The target is the Micromonosporaceae protein "Transcriptional regulatory protein, C terminal", possibly a single domain of it.

Target sequence: MTVAIPSQRTAPEVWIDVAARQVIRGGREVPLTRLEFDLLVFLARHPRRVFTRDHLLRSVWGYAIAGPRSVDVHIRRLRGKLVTPVVRTIYGVGYRLEDEAPITVVAD

Starting minibinder sequence: SLREVLRTLEIYRRRVERYAENEEFRELAGDFESLIYNTEVDIEYRPARARELEREFRRVLRRLVRRFARLLRKYRAQ

Modelled complex:
Amino acid sequence: MTVAIPSQRTAPEVWIDVAARQVIRGGREVPLTRLEFDLLVFLARHPRRVFTRDHLLRSVWGYAIAGPRSVDVHIRRLRGKLVTPVVRTIYGVGYRLEDEAPITVVAD
Amino acid sequence: SLREVLRTLEIYRRRVERYAENEEFRELAGDFESLIYNTEVDIEYRPARARELEREFRRVLRRLVRRFARLLRKYRAQ
């Protein structure tokens, strides 16, 4: 059985430069806030893992005073700013990186 | 089809949003919004998986609709 590429349309690549704290989509910089960037990087570094809102709060917000709705707000902002689908909702559970997301993470 | 799922989701999201001053309905509206997003992405980028994804999304849709019905009964009972 051959695995086929199902889509005729490929979403524009998202390039994450961790050292520069810069995100580029389709050759243009996408300005993110500190938390938006940290959330994106966290998800991109753990592909295929689903994280609850509480887990994301601890891992990305740390000890900052924030409720779980802050996660939902930041996910919505990321989706609007990137347009390229990079974050998927897992209903009843939380969020993860989109399957086959066109993301390249450049460390260092 | 996934487009029929999407239309149904949009209808329910609008209905739920009428109660958005209530926290539980607001959370439910968010869940409908999230499933709408997944559906839109899959229509555009994953047409080859449409039948598989439709079954999954209809399953989730039914769960959200049942939750809406329960919240309405609770809300009306005061």

All structures and outcomes here are computed predictions, untested by experiment.

## Step 1

In the binder's second helix, aspartate 31 changes to proline, tyrosine 37 to leucine and tyrosine 45 to glutamine. On the target, the aspartate rests against Tyr91, the first tyrosine against Arg79, and the second against Arg9, Ala11 and Pro85. The predicted change in binding is a large decrease, so the starting design remains the current lead. No reliable complex emerges. Proline may distort the helix while the smaller side chains give up packing, but these effects cannot be separated.

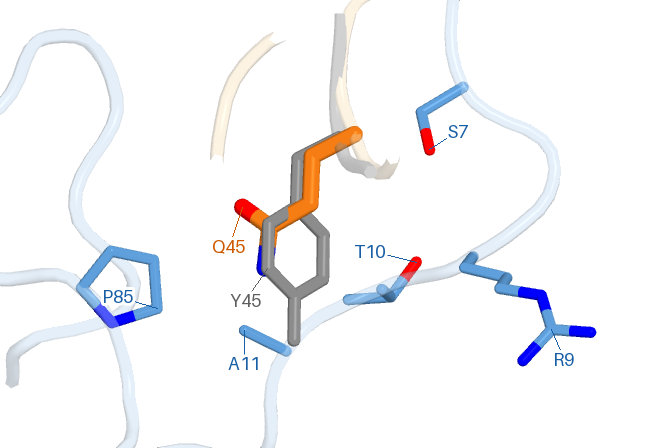
Tyrosine 45 to glutamine, with the old side chain gray, the new one orange, and target residues including Arg9, Ala11 and Pro85 blue. Throughout, dashed lines are the polar contacts of just the one model drawn; the discussion ignores those that don't recur across predictions.

## Step 2

Binder serine 34, which lies against target Thr89 from the second helix, changes to asparagine. Swapping it in is predicted to make a stronger binder, and this becomes the current lead. The asparagine keeps the packing and adds hydrogen bonds to target Arg79, Thr89 and Tyr95. Its amide, both donor and acceptor, probably reaches partners that the short serine cannot.

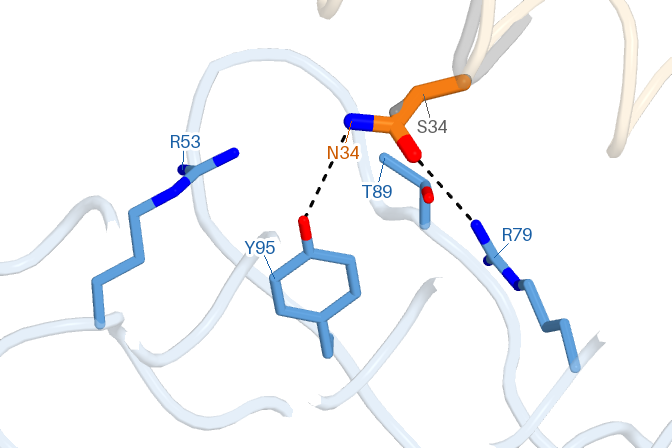
Serine 34 to asparagine, with target Arg79, Thr89 and Tyr95.

## Step 3

Binder aspartate 31 changes to proline and asparagine 34 to histidine, at the contacts just described. In the loop after that helix, arginine 46 changes to proline; the arginine forms a salt bridge with target Glu98 and a hydrogen bond to the backbone of target Asp99. Against the current lead, predicted binding is much weaker. The variant has no dependable placement, plausibly because the prolines strain the backbone and several polar bonds are at risk together.

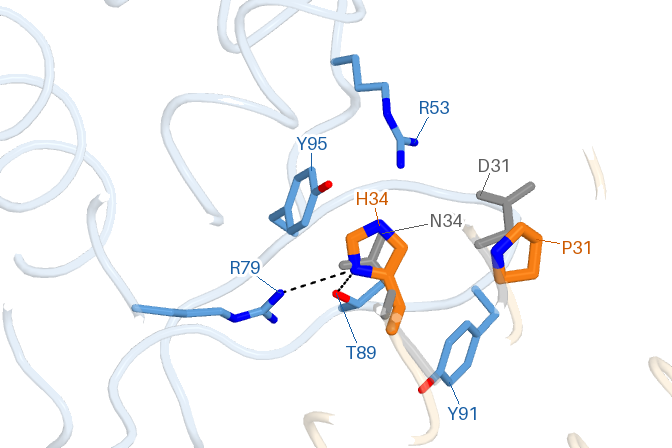
Asparagine 34 to histidine and aspartate 31 to proline, with target Arg79, Thr89, Tyr91 and Tyr95.

## Step 4

The binder mutations are tyrosine 37 to isoleucine, tyrosine 45 to valine and proline 47 to isoleucine. The tyrosines cover target Arg79 and the patch around target Pro85, while the loop proline grazes target Ser7. Computed binding shows a large decrease, and the current lead stands. The docking becomes uncertain. Beta-branched side chains offer less surface than tyrosine and suit helices only modestly, which may contribute.

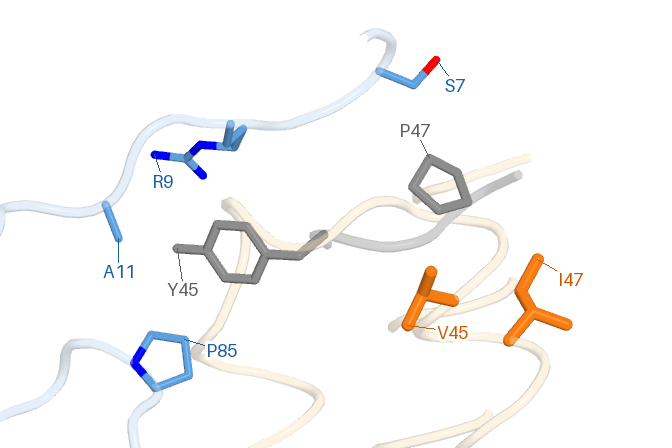
Tyrosine 45 to valine and proline 47 to isoleucine, with target Ser7, Arg9 and Pro85.

## Step 5

Binder asparagine 38 changes to alanine, aspartate 42 to tryptophan and arginine 46 to tyrosine. From the second helix, the asparagine touches target Arg88 and hydrogen bonds to the backbone of target Thr89, and the aspartate forms a salt bridge with that same Arg88. The loop arginine pairs with target Glu98. These swaps are expected to leave a far weaker binder. No clear binding mode remains, perhaps because both salt bridges are removed.

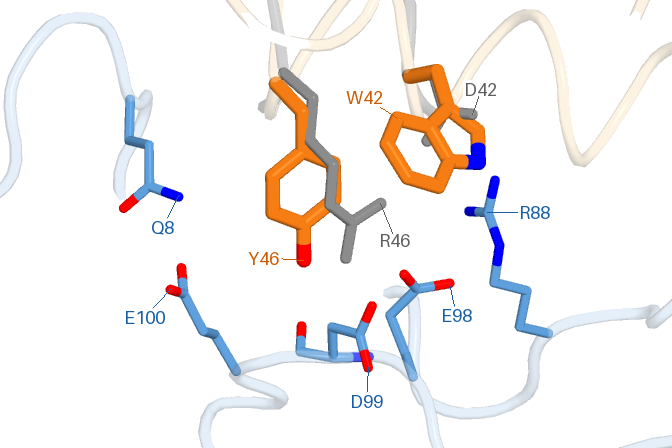
Arginine 46 to tyrosine and aspartate 42 to tryptophan, with target Arg88, Glu98 and Asp99.

## Step 6

Along the binder's second helix, arginine 26 changes to isoleucine, aspartate 42 to glutamine and tyrosine 45 to phenylalanine. The arginine sits near the like charge of target Arg69, and the others meet target Arg88 and the Pro85 patch. Relative to the current lead, modelled binding is much weaker. The complex is poorly defined, so any relief of repulsion apparently fails to offset losing the aspartate's charge or the tyrosine's hydroxyl.

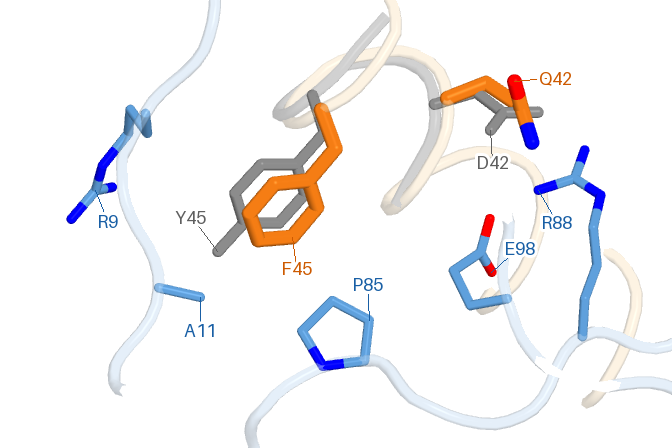
Tyrosine 45 to phenylalanine and aspartate 42 to glutamine, with target Pro85, Arg88 and Glu98.

## Step 7

The only mutation is binder aspartate 42 to lysine. The aspartate pairs with target Arg88 but also lies near the negative target Glu98. The predicted effect on binding is a large decrease, and the aspartate stays. The variant cannot be placed reliably. Although lysine could in principle pair with the glutamate, trading attraction to the target's arginine for repulsion probably matters more.

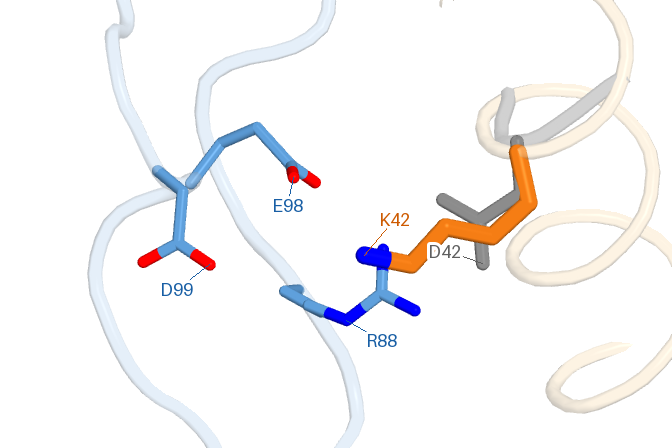
Aspartate 42 to lysine, with target Arg88, Glu98 and Asp99.

## Step 8

Binder aspartate 42 changes to isoleucine and glutamate 44 to tyrosine, replacing second-helix residues that contact target Arg88 and Arg9, respectively. Introducing the pair is predicted to give a much weaker binder. No convincing complex forms, consistent with a need for negative charge beside at least one of these arginines.

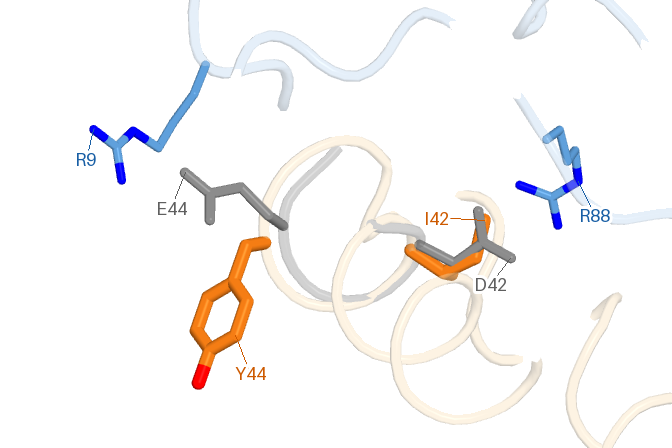
Glutamate 44 to tyrosine and aspartate 42 to isoleucine, with target Arg9 and Arg88.

## Step 9

Binder asparagine 38 changes to glutamine, aspartate 42 to asparagine and glutamate 44 to alanine. Between them, the originals touch target Arg88, Thr89 and Arg9. Compared with the current lead, computed binding is far weaker. The new contacts are uncertain. Asparagine keeps aspartate's shape without its charge, again suggesting that the salt bridge matters, though the longer glutamine may also misplace a hydrogen bond.

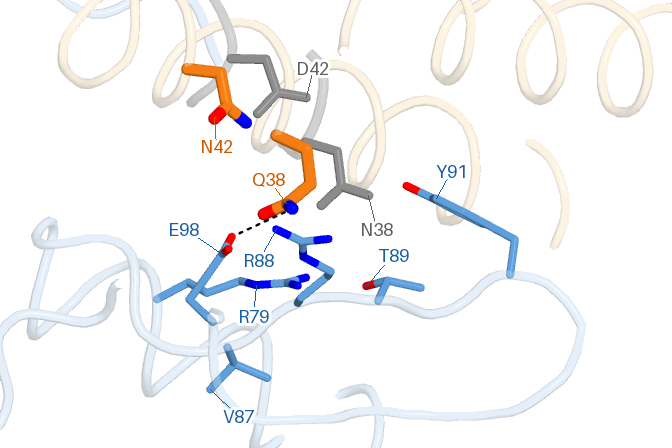
Asparagine 38 to glutamine and aspartate 42 to asparagine, with target Arg88 and Thr89.

## Step 10

In the binder's loop, arginine 46 changes to asparagine and proline 47 to leucine. The arginine engages target Glu98 and Asp99 despite the nearby positive target Arg88, and the proline brushes target Ser7. Predicted binding decreases sharply, with no settled arrangement of the chains. Losing the arginine's charge and reach, or the proline's rigidity, could be responsible.

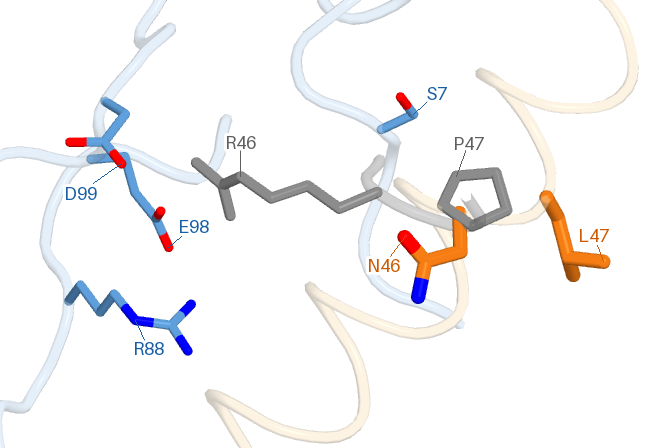
Arginine 46 to asparagine and proline 47 to leucine, with target Ser7, Glu98 and Asp99.

## Step 11

Binder arginine 46 to asparagine recurs beside target Glu98, now with aspartate 31 to glutamate and, in the third helix, valine 60 to arginine. The aspartate and valine both lean on target Tyr91. The swaps are expected to leave a much weaker binder, so the step 2 design remains the current lead. No trustworthy pose results. The loop's salt bridge is again removed, and a long charged residue may fit poorly against the target's ring.

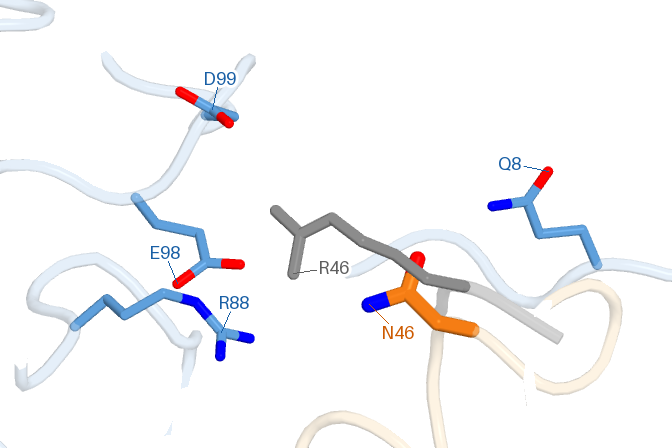
Arginine 46 to asparagine, with target Arg88, Glu98 and Asp99.

## Step 12

Binder glutamate 10 changes to lysine in the first helix, and phenylalanine 57 to histidine in the third. The glutamate has no lasting target contact, and the phenylalanine only skims target Arg88. Against the current lead, predicted binding is stronger, and both mutations are kept. The contacts at these positions are essentially unchanged and do not explain the gain.

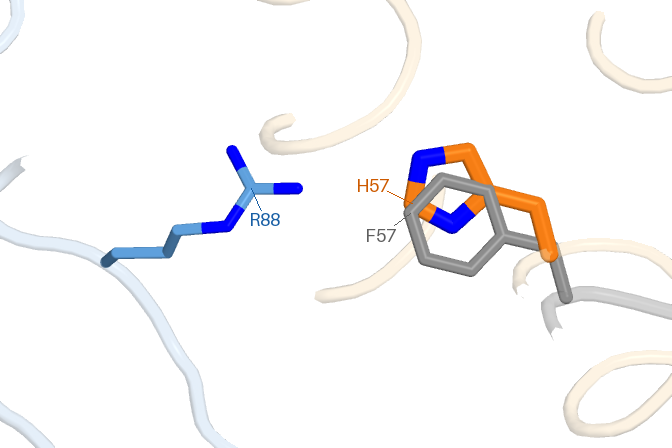
Phenylalanine 57 to histidine, with target Arg88.

## Step 13

Binder threonine 39 changes to valine in the second helix, with arginine 63 to alanine and tyrosine 75 to arginine in the third. None consistently touches the target in the current lead. The computed change in binding is an increase, and all three carry forward. Binder Ala63 now sits against target Tyr91. A small, helix-favoring side chain may accommodate that ring well, although its contribution is not isolated.

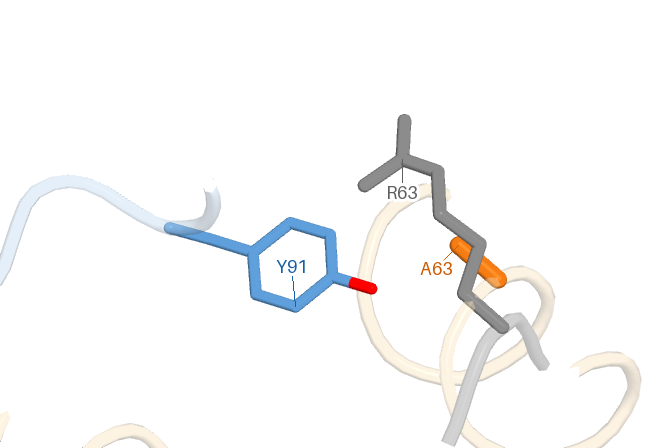
Arginine 63 to alanine, with target Tyr91.

## Step 14

Binder arginine 13 changes to tyrosine in the first helix, with phenylalanine 25 to leucine and leucine 35 to alanine in the second. All three lack stable target contacts. Swapping these in is predicted to yield a stronger binder, which becomes the current lead. The new residues also make no regular contact, but binder Asp31 gains a salt bridge with target Arg53, perhaps through a shift in helix packing.

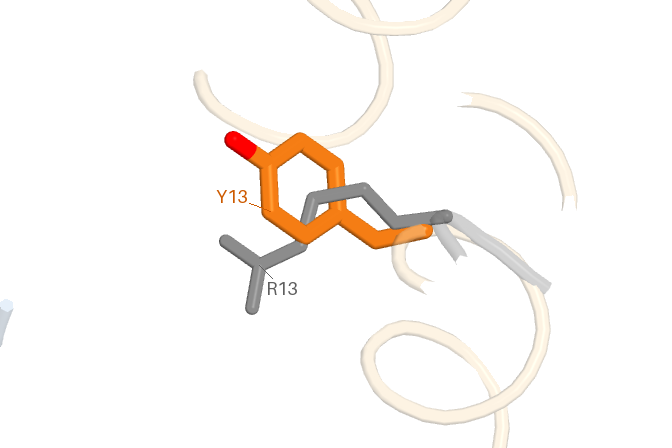
Arginine 13 to tyrosine, with no target residue near enough to draw.

## Step 15

Binder asparagine 34 changes to leucine and tyrosine 37 to tryptophan. The asparagine hydrogen bonds to target Arg79, Thr89 and Tyr95, and the tyrosine lies against that arginine. Versus the current lead, modelled binding is much weaker, and neither mutation is kept. Both new residues retain the packing, but leucine cannot make the hydrogen bonds, a likely cost. Binder Asp31 also loses its bridge to target Arg53, and binder Asp42 comes near the like-charged target Glu98.

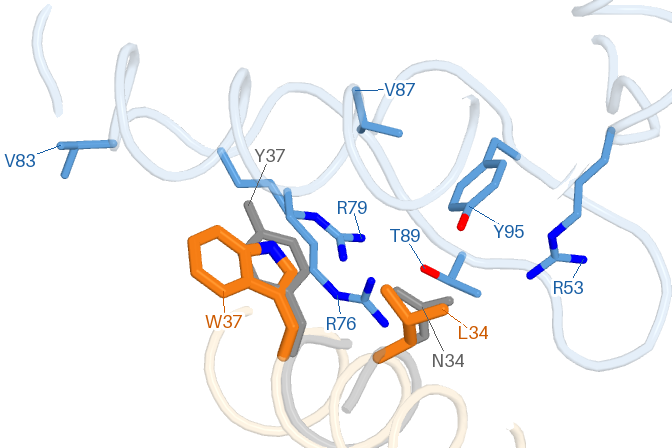
Asparagine 34 to leucine and tyrosine 37 to tryptophan, with target Arg79, Thr89 and Tyr95.

## Step 16

Binder asparagine 34 changes to tryptophan, glutamate 40 to glutamine and arginine 46 to tyrosine. The asparagine and arginine hold the polar sites around target Thr89 and Glu98, whereas the second-helix glutamate has no persistent target partner. The predicted result is a large decrease in binding. The binder's position is unresolved, possibly because bulky rings cannot reproduce either set of polar bonds.

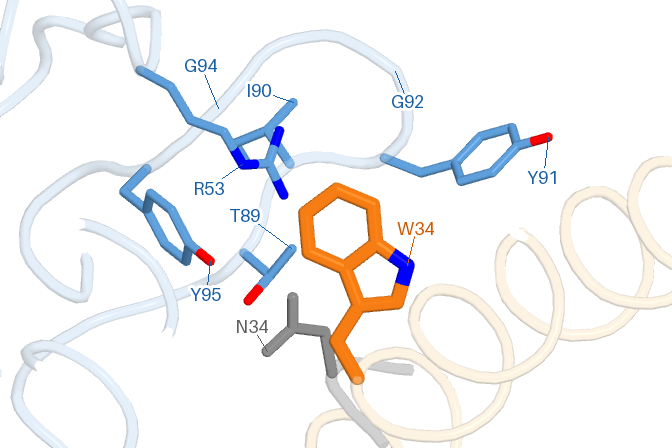
Asparagine 34 to tryptophan, with target Thr89, Tyr91 and Tyr95.

## What the predictions favor

The best design comes from step 14 and is predicted to bind far better than the start. It combines the mutations of steps 2, 12, 13 and 14.

Final sequence: SLREVLRTLKIYYRRVERYAENEELRELAGDFENAIYNVEVDIEYRPARARELEREHRRVLRALVRRFARLLRKRRAQ

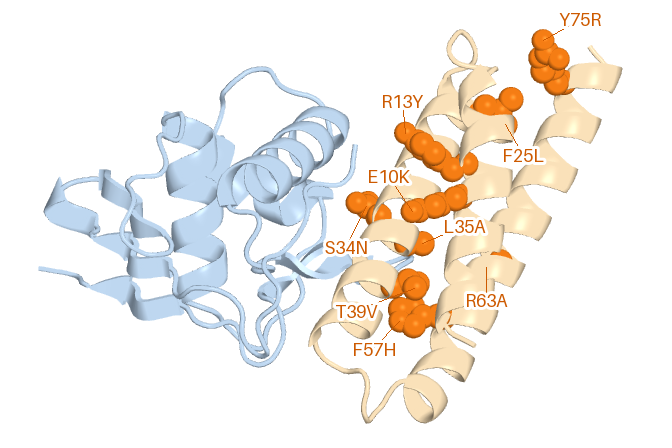
The final complex, with the target pale blue, the binder pale orange and side chains that differ from the start as orange spheres.

The predictions favor an interface carried by the binder's second helix and the following loop. Single mutations support two choices there: Asn34, whose compact amide bonds to target Arg79, Thr89 and Tyr95, and Asp42, whose negative charge faces target Arg88. Combined mutations suggest, less firmly, keeping the binder's long, positive Arg46 by target Glu98, its polar Asn38 by target Thr89, its acidic Asp31 by target Arg53, and its aromatic Tyr37 and Tyr45 against target Arg79 and Pro85.

In the final model, the binder's nonpolar Val60, Ala63 and Leu64 also meet target Tyr91, binder Arg67 hydrogen bonds to it, and binder Glu33 pairs with target Arg76. The predictions disfavor variants that remove the charges at binder positions 42 or 46, put proline in the second helix, or replace binder Asn34 with a hydrophobic or bulky residue. Changes outside the direct contacts can improve predicted binding, though for less evident reasons.